Engineer: The target is a bacterial DUF4326 domain-containing protein, and its sequence is MTDAGRLAPAQGPVGVQLRRSAGWRMPPNTVKVARPSRWGNPFVVTPLRDARTCVALFESAMQGIWSPAISAHLPEALNGYREHHAWLARLGAHPLDAVRELRGFNLACFCPVGAPCHRDVLLRLAAA

The starting minibinder is NSFSEEEKEAIKKELRQGREEILRELEEMLRRQEGRNPRRAYYLRRAIEYVRRAYGNMIREVDQ

The two are predicted to dock like this:
């Protein structure tokens, strides 16, 4: 008799925290998305912009949309857009096409799991 | 957060310049692939379209 009402926990891709401690090793099937990776978030925290906002700017750039919140961070946000579009040239691909290469992989960044991080944006977009 | 007309024009100028820079690079990549690697050329055309639309949207939003 199978456990028809109980399924194994989902084993889809998860976020991983990169660690610098001795003995820590990257899990298998995991891609680093922290800077300086080409998947890094070009929108960095400043006194005017917290981590949640940097993640929102990253998502907007990946999807090619402009949100009203972005206006509050000009002109600094223009530098992030310029950096993002420079790595688009290096990829030579629409961001949503390029992110498919991350489908099925765990994604690692130095941010703690649960903290605001572009890693979660990439996980979501890759799975779509 | 409101911008003067002068500030709006400066922001749009930077956006247009950024668009031109990235399109120049992508179009050069496409030129190298066209007729040689159709799959790569297809994804490059999608990237070019994305840049044009994304920058167009951003420029319009500066005025709103």
């Amino acid at each position: 008799m199978t456990d028809a009402g109980r399924l194994a926990p989902a084993q889809g891709p998860v976020g991983v925290q990169l660690r610098r401690s001795a003995g820590w090793r990257m899990p298998p099937n995991t891609v680093k998305v922290a800077r300086p990776s080409r998947w890094g978030n070009p929108f960095v925290v400043t006194p005017l912009r917290d981590a949640r906002t940097c993640v929102a700017l990253f998502e907007s750039a990946m999807q090619g949309i402009w949100s009203p919140a972005i206006s509050a961070h000009l002109p600094e946000a223009l530098n992030g857009y310029r950096e993002h579009h420079a790595w688009l040239a290096r990829l030579g691909a629409h961001p949503l096409d390029a992110v498919r290469e991350l489908r099925g992989f765990n994604l690692a960044c130095f941010c703690p799991v649960g903290a605001p991080c572009h890693r979660d944006v990439l996980l979501r977009l890759a799975a779509a | 957060n409101s911008f003067s007309e002068e500030e709006k024009e400066a922001i749009k100028k930077e956006l247009r310049q950024g668009r031109e820079e990235i399109l120049r690079e992508l179009e050069e990549m496409l030129r190298r692939q066209e007729g040689r690697n159709p799959r790569r050329a297809y994804y490059l055309r999608r990237a070019i379209e994305y840049v044009r639309r994304a920058y167009g949207n951003m420029i319009r939003e500066v005025d709103q």

Analyst: The structures and binding effects discussed here are all computed, and only experiments could confirm them.

Engineer: What does I22→W do in the binder's first helix?

Analyst: Predicted binding is reduced. The isoleucine rests against the target's H85 and A89, whereas the tryptophan version cannot be placed reliably on the target. The large indole ring may not fit against this stretch of target helix. The starting design remains the running best.

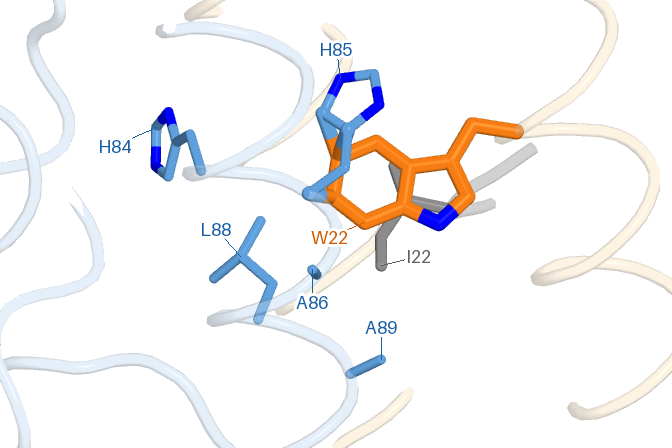
I22→W beside the target's H85, L88 and A89, with the old side chain gray, the new one orange and target residues blue. Dashes in these pictures mark polar contacts in a single prediction; the description keeps to bonds found in a majority of the models.

Engineer: What about Y43→H together with Y50→F, both in the second helix?

Analyst: The pair is predicted to improve binding greatly. Y43 packs against the target's D97, and histidine hydrogen-bonds to it. F50 gives up the tyrosine's hydrogen bond to the target's A61 backbone, keeps its contacts with G64, L88, H94 and P95, and adds M62 and Q63. The binder's Y55 also reaches the target's L88. This candidate alone cannot divide the credit, and both changes enter the running best.

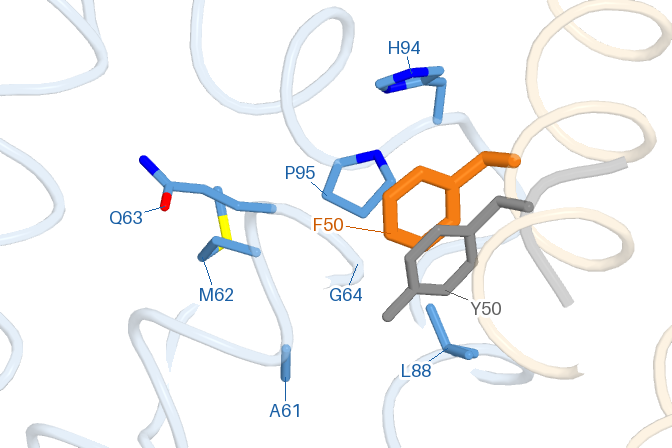
Y50→F among the target's A61, M62, Q63, G64, L88, H94 and P95.

Engineer: On that background, how does I11→L fare in the first helix?

Analyst: It is predicted to impair binding. Isoleucine touches the target's L74 and Y81, while leucine meets L78 instead, and the binder's Y55 loses the target's L88. The two side chains are equal in size, so their different branching probably redirects the packing. I11 stays.

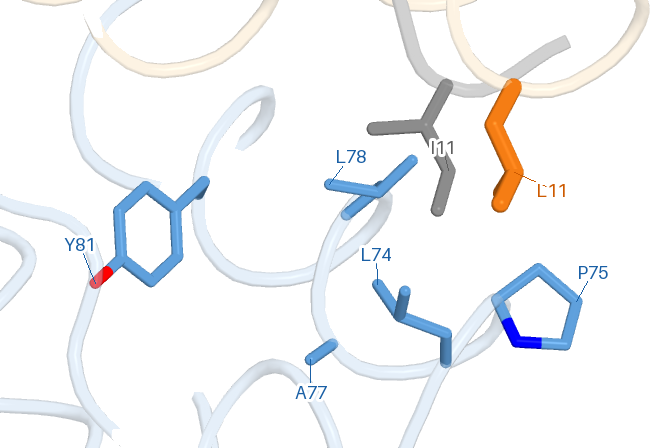
I11→L near the target's L74, L78 and Y81.

Engineer: And E61→H, near the end of the second helix?

Analyst: Predicted binding is reduced. Glutamate only grazes the target's W66 and S67. Histidine settles against W66, but the whole binder shifts. Its L15, L26 and L44 find new partners, while its E7 leaves the target's L74, and I11 and L15 leave the target's Y81. The local gain seems not to repay that rearrangement, so E61 is kept.

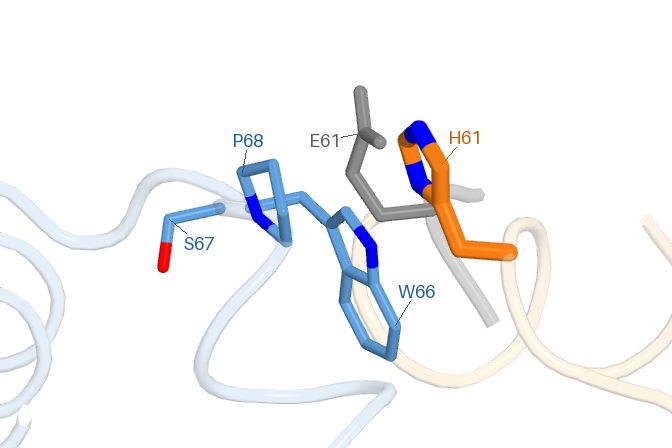
E61→H beside the target's W66, S67 and P68.

Engineer: Suppose the first helix takes L15→R.

Analyst: That is predicted to impair binding severely. Leucine lies against the target's Y81, and with arginine no dependable binding arrangement emerges. A long, charged side chain is probably a poor substitute at a spot suited to compact hydrophobic packing.

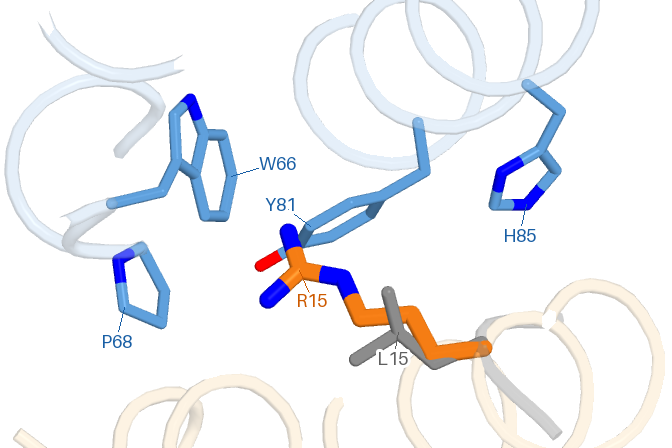
L15→R laid onto the earlier pose, near the target's W66, P68, Y81 and H85.

Engineer: What happens with A54→G in the second helix?

Analyst: Predicted binding is sharply reduced. Alanine's methyl group sits against the target's G64, which glycine hardly reaches. With no side chain on either partner, little is left to fill the gap. Glycine also tends to destabilize helices, which may add to the cost.

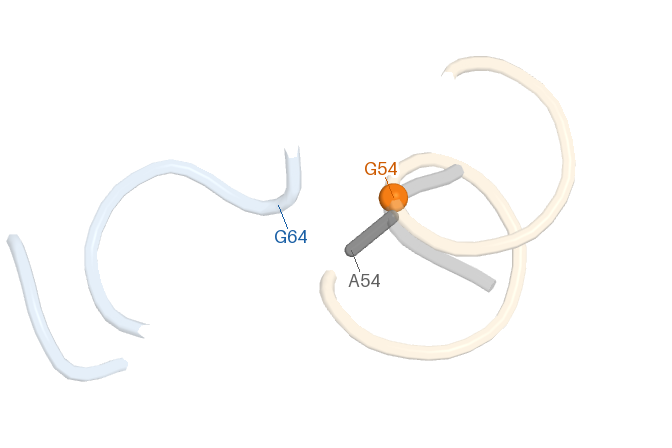
A54→G opposite the target's G64.

Engineer: How about a change in each helix, E14→Y and R46→H?

Analyst: Together they are predicted to impair binding heavily. E14 packs against the target's L78 and forms a salt bridge with R82, while R46 lies along the target's H94 and D97 and pairs with the charge of D97. The candidate's placement is uncertain. Losing these charge pairs is a plausible cause, though either change could be responsible.

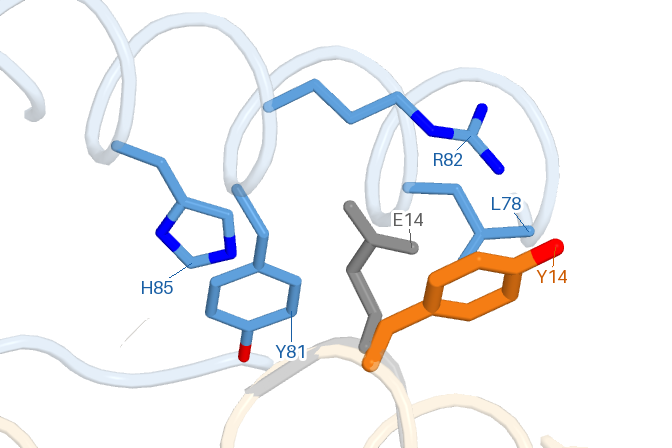
E14→Y laid onto the earlier pose, near the target's L78, Y81, R82 and H85.

Engineer: What comes of A47→Y with Y55→Q, both in the second helix?

Analyst: Predicted binding is greatly reduced, and no clear pose is found. A47 fits against the target's A93, where tyrosine may be too bulky. Y55 hydrogen-bonds to the target's H85 and packs against L88, and glutamine cannot supply the same aromatic surface. The two effects cannot be separated here.

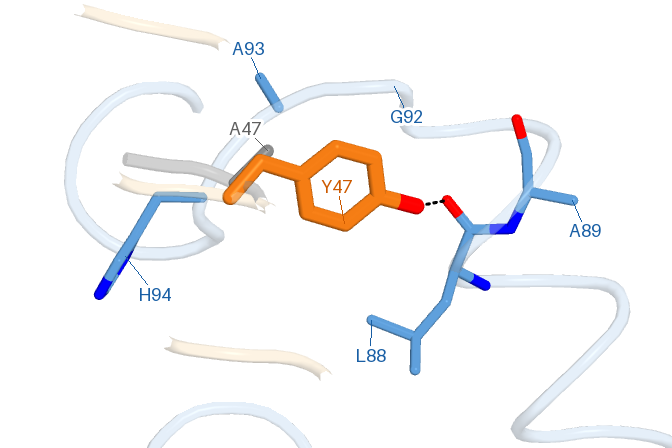
A47→Y near the target's L88, A89, G92, A93 and H94.

Engineer: Back in the first helix, what does I22→L give?

Analyst: Predicted binding is improved. In the running best, isoleucine contacts the target's H85 and L88, and leucine keeps both while also reaching A89. Branching farther from the backbone may let it cover this patch without the bulk of tryptophan, and leucine generally suits helices well. L22 joins the running best.

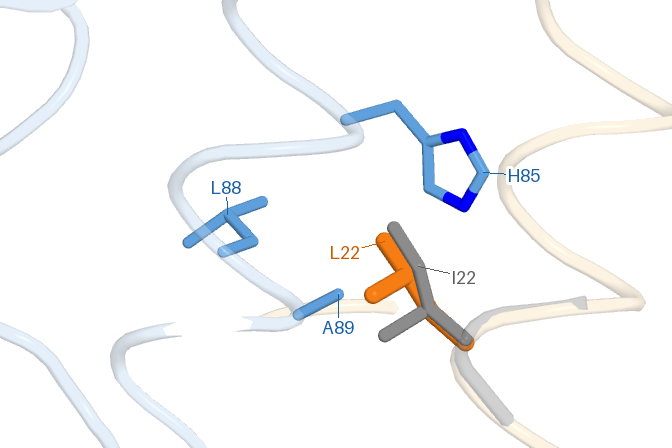
I22→L against the target's H85, L88 and A89.

Engineer: And N37→D, in the loop between the binder's helices?

Analyst: This change is predicted to impair binding substantially. Neither residue makes lasting contact with the target. The binder's R40 gains a hydrogen bond to the target's G92 backbone, but its I11, E14 and L26 lose packing against the target's Y81, R82 and G92, respectively. The contacts do not explain how a loop change causes this. N37 stays.

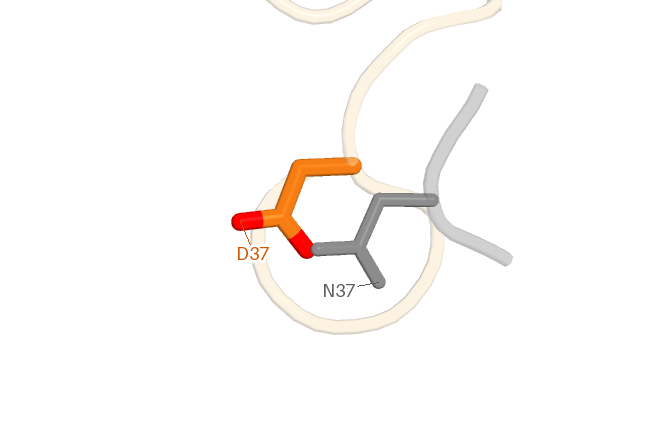
N37→D, with no target residue close enough to draw.

Engineer: How does the second helix respond to F50→L?

Analyst: Predicted binding is strongly reduced. The phenylalanine nestles among the target's Q63, G64, H94 and P95, and the leucine version has no well-defined position on the target. Hydrophobicity alone seems insufficient here, perhaps because leucine lacks the ring's broad, flat face.

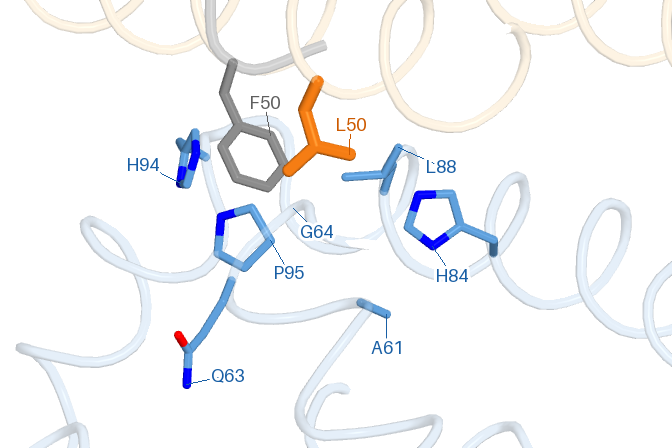
F50→L among the target's Q63, G64, L88, H94 and P95.

Engineer: And F50→V at the same position?

Analyst: Valine is also predicted to impair binding severely, again leaving the pose unresolved. It is shorter than leucine and probably cannot span the space between the target's G64 and P95 as the ring does. The running best keeps F50.

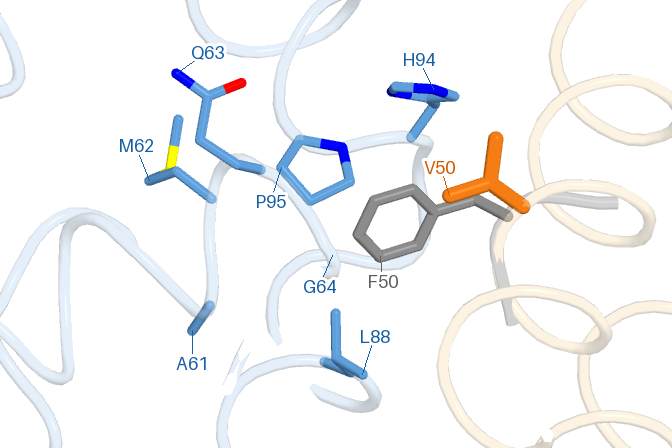
F50→V laid onto the earlier pose, near the target's G64, L88, H94 and P95.

Engineer: What does I11→L do now that the binder carries L22?

Analyst: This time predicted binding is improved. Isoleucine contacts the target's L74 and Y81, whereas leucine gathers P68, L74 and L78, a hydrophobic group. The binder's tip also engages: N1 hydrogen-bonds to the target's A69 backbone and packs against A72, and S2 forms a backbone hydrogen bond with that A72. Packing is lost between the binder's F3, E14 and F50 and the target's A72, R82 and Q63, respectively.

Only L22 distinguishes this candidate from the earlier I11→L, so it may seat the helix in a way that favors leucine here. L11 enters the running best.

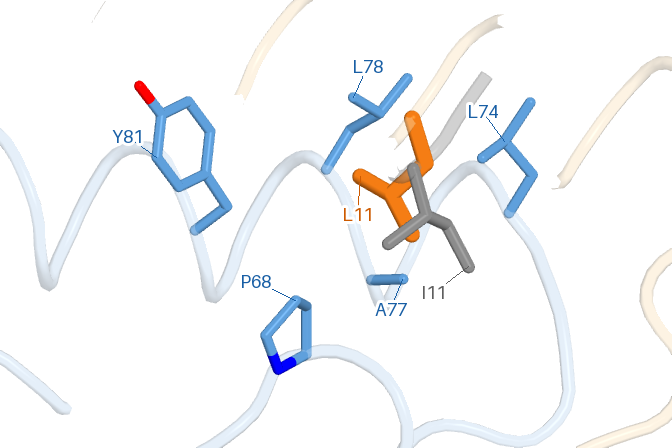
I11→L among the target's P68, L74, A77, L78 and Y81.

Engineer: What about N1→F at the binder's very tip?

Analyst: Predicted binding is greatly reduced. Asparagine holds the target's A69 backbone and touches A72, while phenylalanine finds no stable partner. The binder's S2 loses its hydrogen bonds to the target's A72, and F3 leaves the target's A69. Although F50 and A54 gain some packing, the tip appears to depend on a polar attachment that the ring cannot provide.

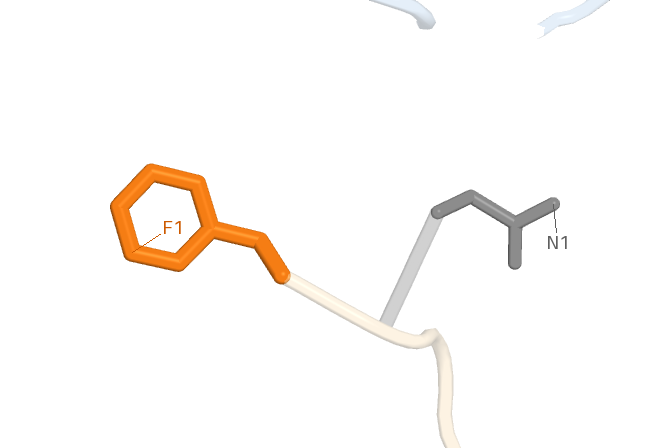
N1→F with the old binder laid onto the new pose and no target residue near enough to draw.

Engineer: Take G18→Q in the first helix with F50→W in the second.

Analyst: The combination is predicted to impair binding markedly, and the complex cannot be modelled with confidence. G18 lies just within reach of the target's Y81 and H85, so glutamine might crowd them. Tryptophan might overfill the space F50 occupies among the target's G64, L88, H94 and P95. Neither change is tested alone.

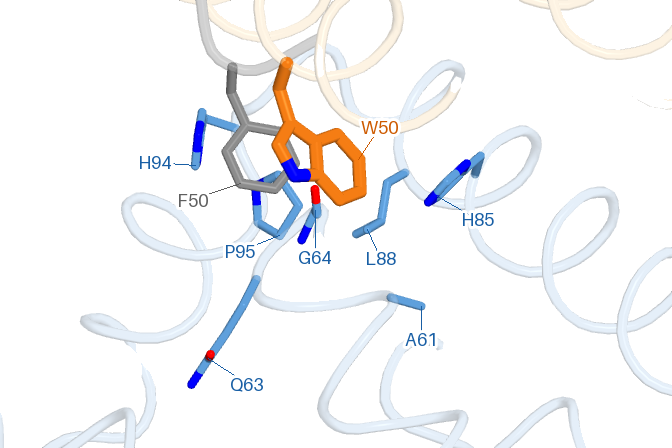
F50→W among the target's G64, H85, L88, H94 and P95.

Engineer: How do G18→N and L22→Q fare together in the first helix?

Analyst: Predicted binding is drastically reduced, with no trustworthy pose. Glutamine puts a polar amide where leucine covers the target's H85, L88 and A89, and asparagine adds bulk near the target's Y81 and H85. Both candidates that replace G18 fare poorly, but each carries another change, so a need for glycine is unproven.

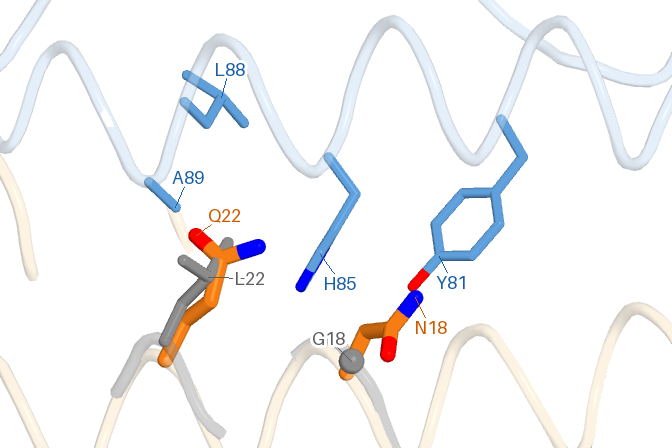
L22→Q and G18→N laid onto the earlier pose, near the target's Y81, H85, L88 and A89.

Engineer: What is the effect of L15→Y?

Analyst: It is predicted to impair binding considerably. Leucine packs against the target's P68 and Y81, while tyrosine meets L78 in a shifted pose. The binder's R40 and N57 gain hydrogen bonds to the target's backbone, but N1 and S2 let go of the target's A69 and A72. Like arginine, tyrosine may be too long for the space leucine fills.

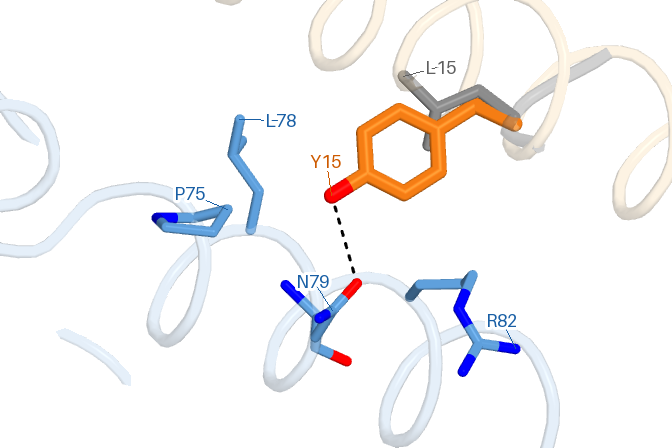
L15→Y with the old binder laid onto the new pose, near the target's P75, L78, N79 and R82.

Engineer: And F3→V near the tip, combined with E21→K in the first helix?

Analyst: Predicted binding is steeply reduced. F3 spreads across the target's A69, H73, L74 and A77, whereas valine merely brushes L74. E21 only skims the target's H85, and lysine makes no steady contact. Despite some gains elsewhere, the binder's N1 and S2 lose their hold. The missing ring is the likelier cause, but the charge reversal could contribute.

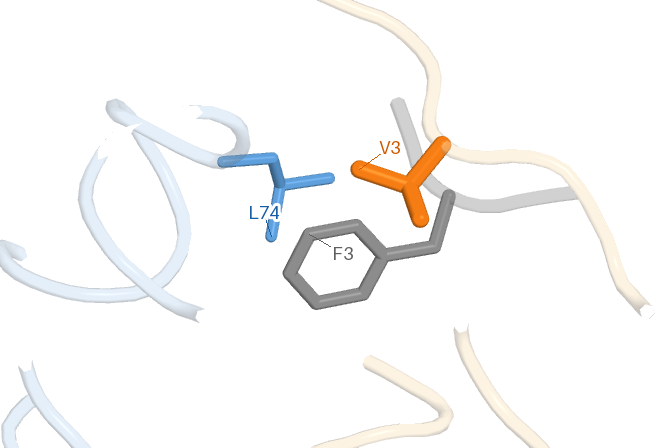
F3→V with the old binder laid onto the new pose, beside the target's L74.

Engineer: What if F50→Y restores the starting residue there?

Analyst: That is predicted to impair binding greatly. Tyrosine retains the packing against the target's G64, L88, H94 and P95 and adds hydrogen bonds to the A61 backbone and H84. Yet the binder's N1 and S2 lose their contacts with the target's A69 and A72. Accommodating the hydroxyl may cost more than those bonds return. This suggests Y50→F contributes to the earlier paired gain, while the share of Y43→H remains unknown.

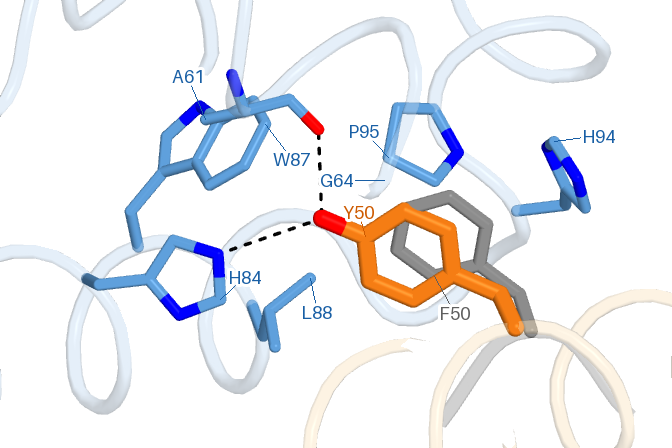
F50→Y among the target's A61, G64, H84, W87, L88, H94 and P95.

Engineer: Which design is best overall?

Analyst: The one carrying I11→L, I22→L, Y43→H and Y50→F. Its predicted binding is greatly improved over the start, and its interface is modelled with confidence. Its sequence is NSFSEEEKEALKKELRQGREELLRELEEMLRRQEGRNPRRAYHLRRAIEFVRRAYGNMIREVDQ

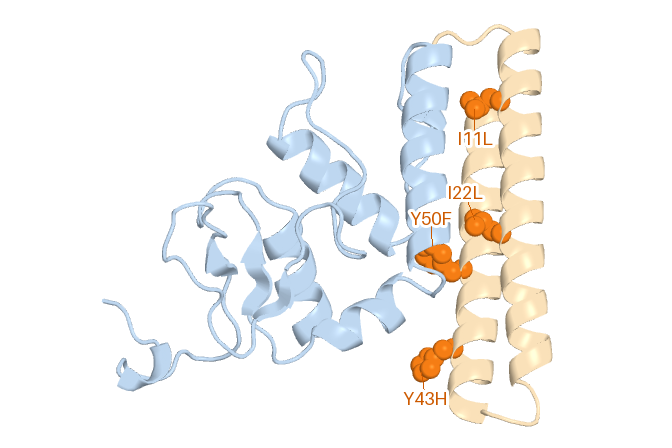
The whole final complex, with the target pale blue, the binder pale orange and side chains that differ from the start as orange spheres.

Engineer: So what does this target want from a binder?

Analyst: The predictions favor closely fitted hydrophobic side chains with polar contacts around them. Binder position 50 prefers phenylalanine to tyrosine, leucine or valine against the target's G64, L88, H94 and P95. Leucines at binder positions 11, 15 and 22 cover the target's surface from P68 and L74 through Y81 to A89, though L11 helps only with L22 present. Binder position 54 favors alanine over glycine opposite the target's G64.

At the binder's tip, the predictions favor a polar N1, with S2 and the F3 ring alongside, against the target's loop around A72. The best design also pairs its E14 with the target's R82, its H43 and R46 with the target's D97, and its Y55 with the target's H85, although none of these is tested alone.

The changes to avoid are longer or bulkier side chains at binder positions 15 and 22, phenylalanine at 1, aspartate at 37 and histidine at 61. An extra hydrogen bond or packing contact is no sure gain in predicted binding when the binder loses its grip elsewhere.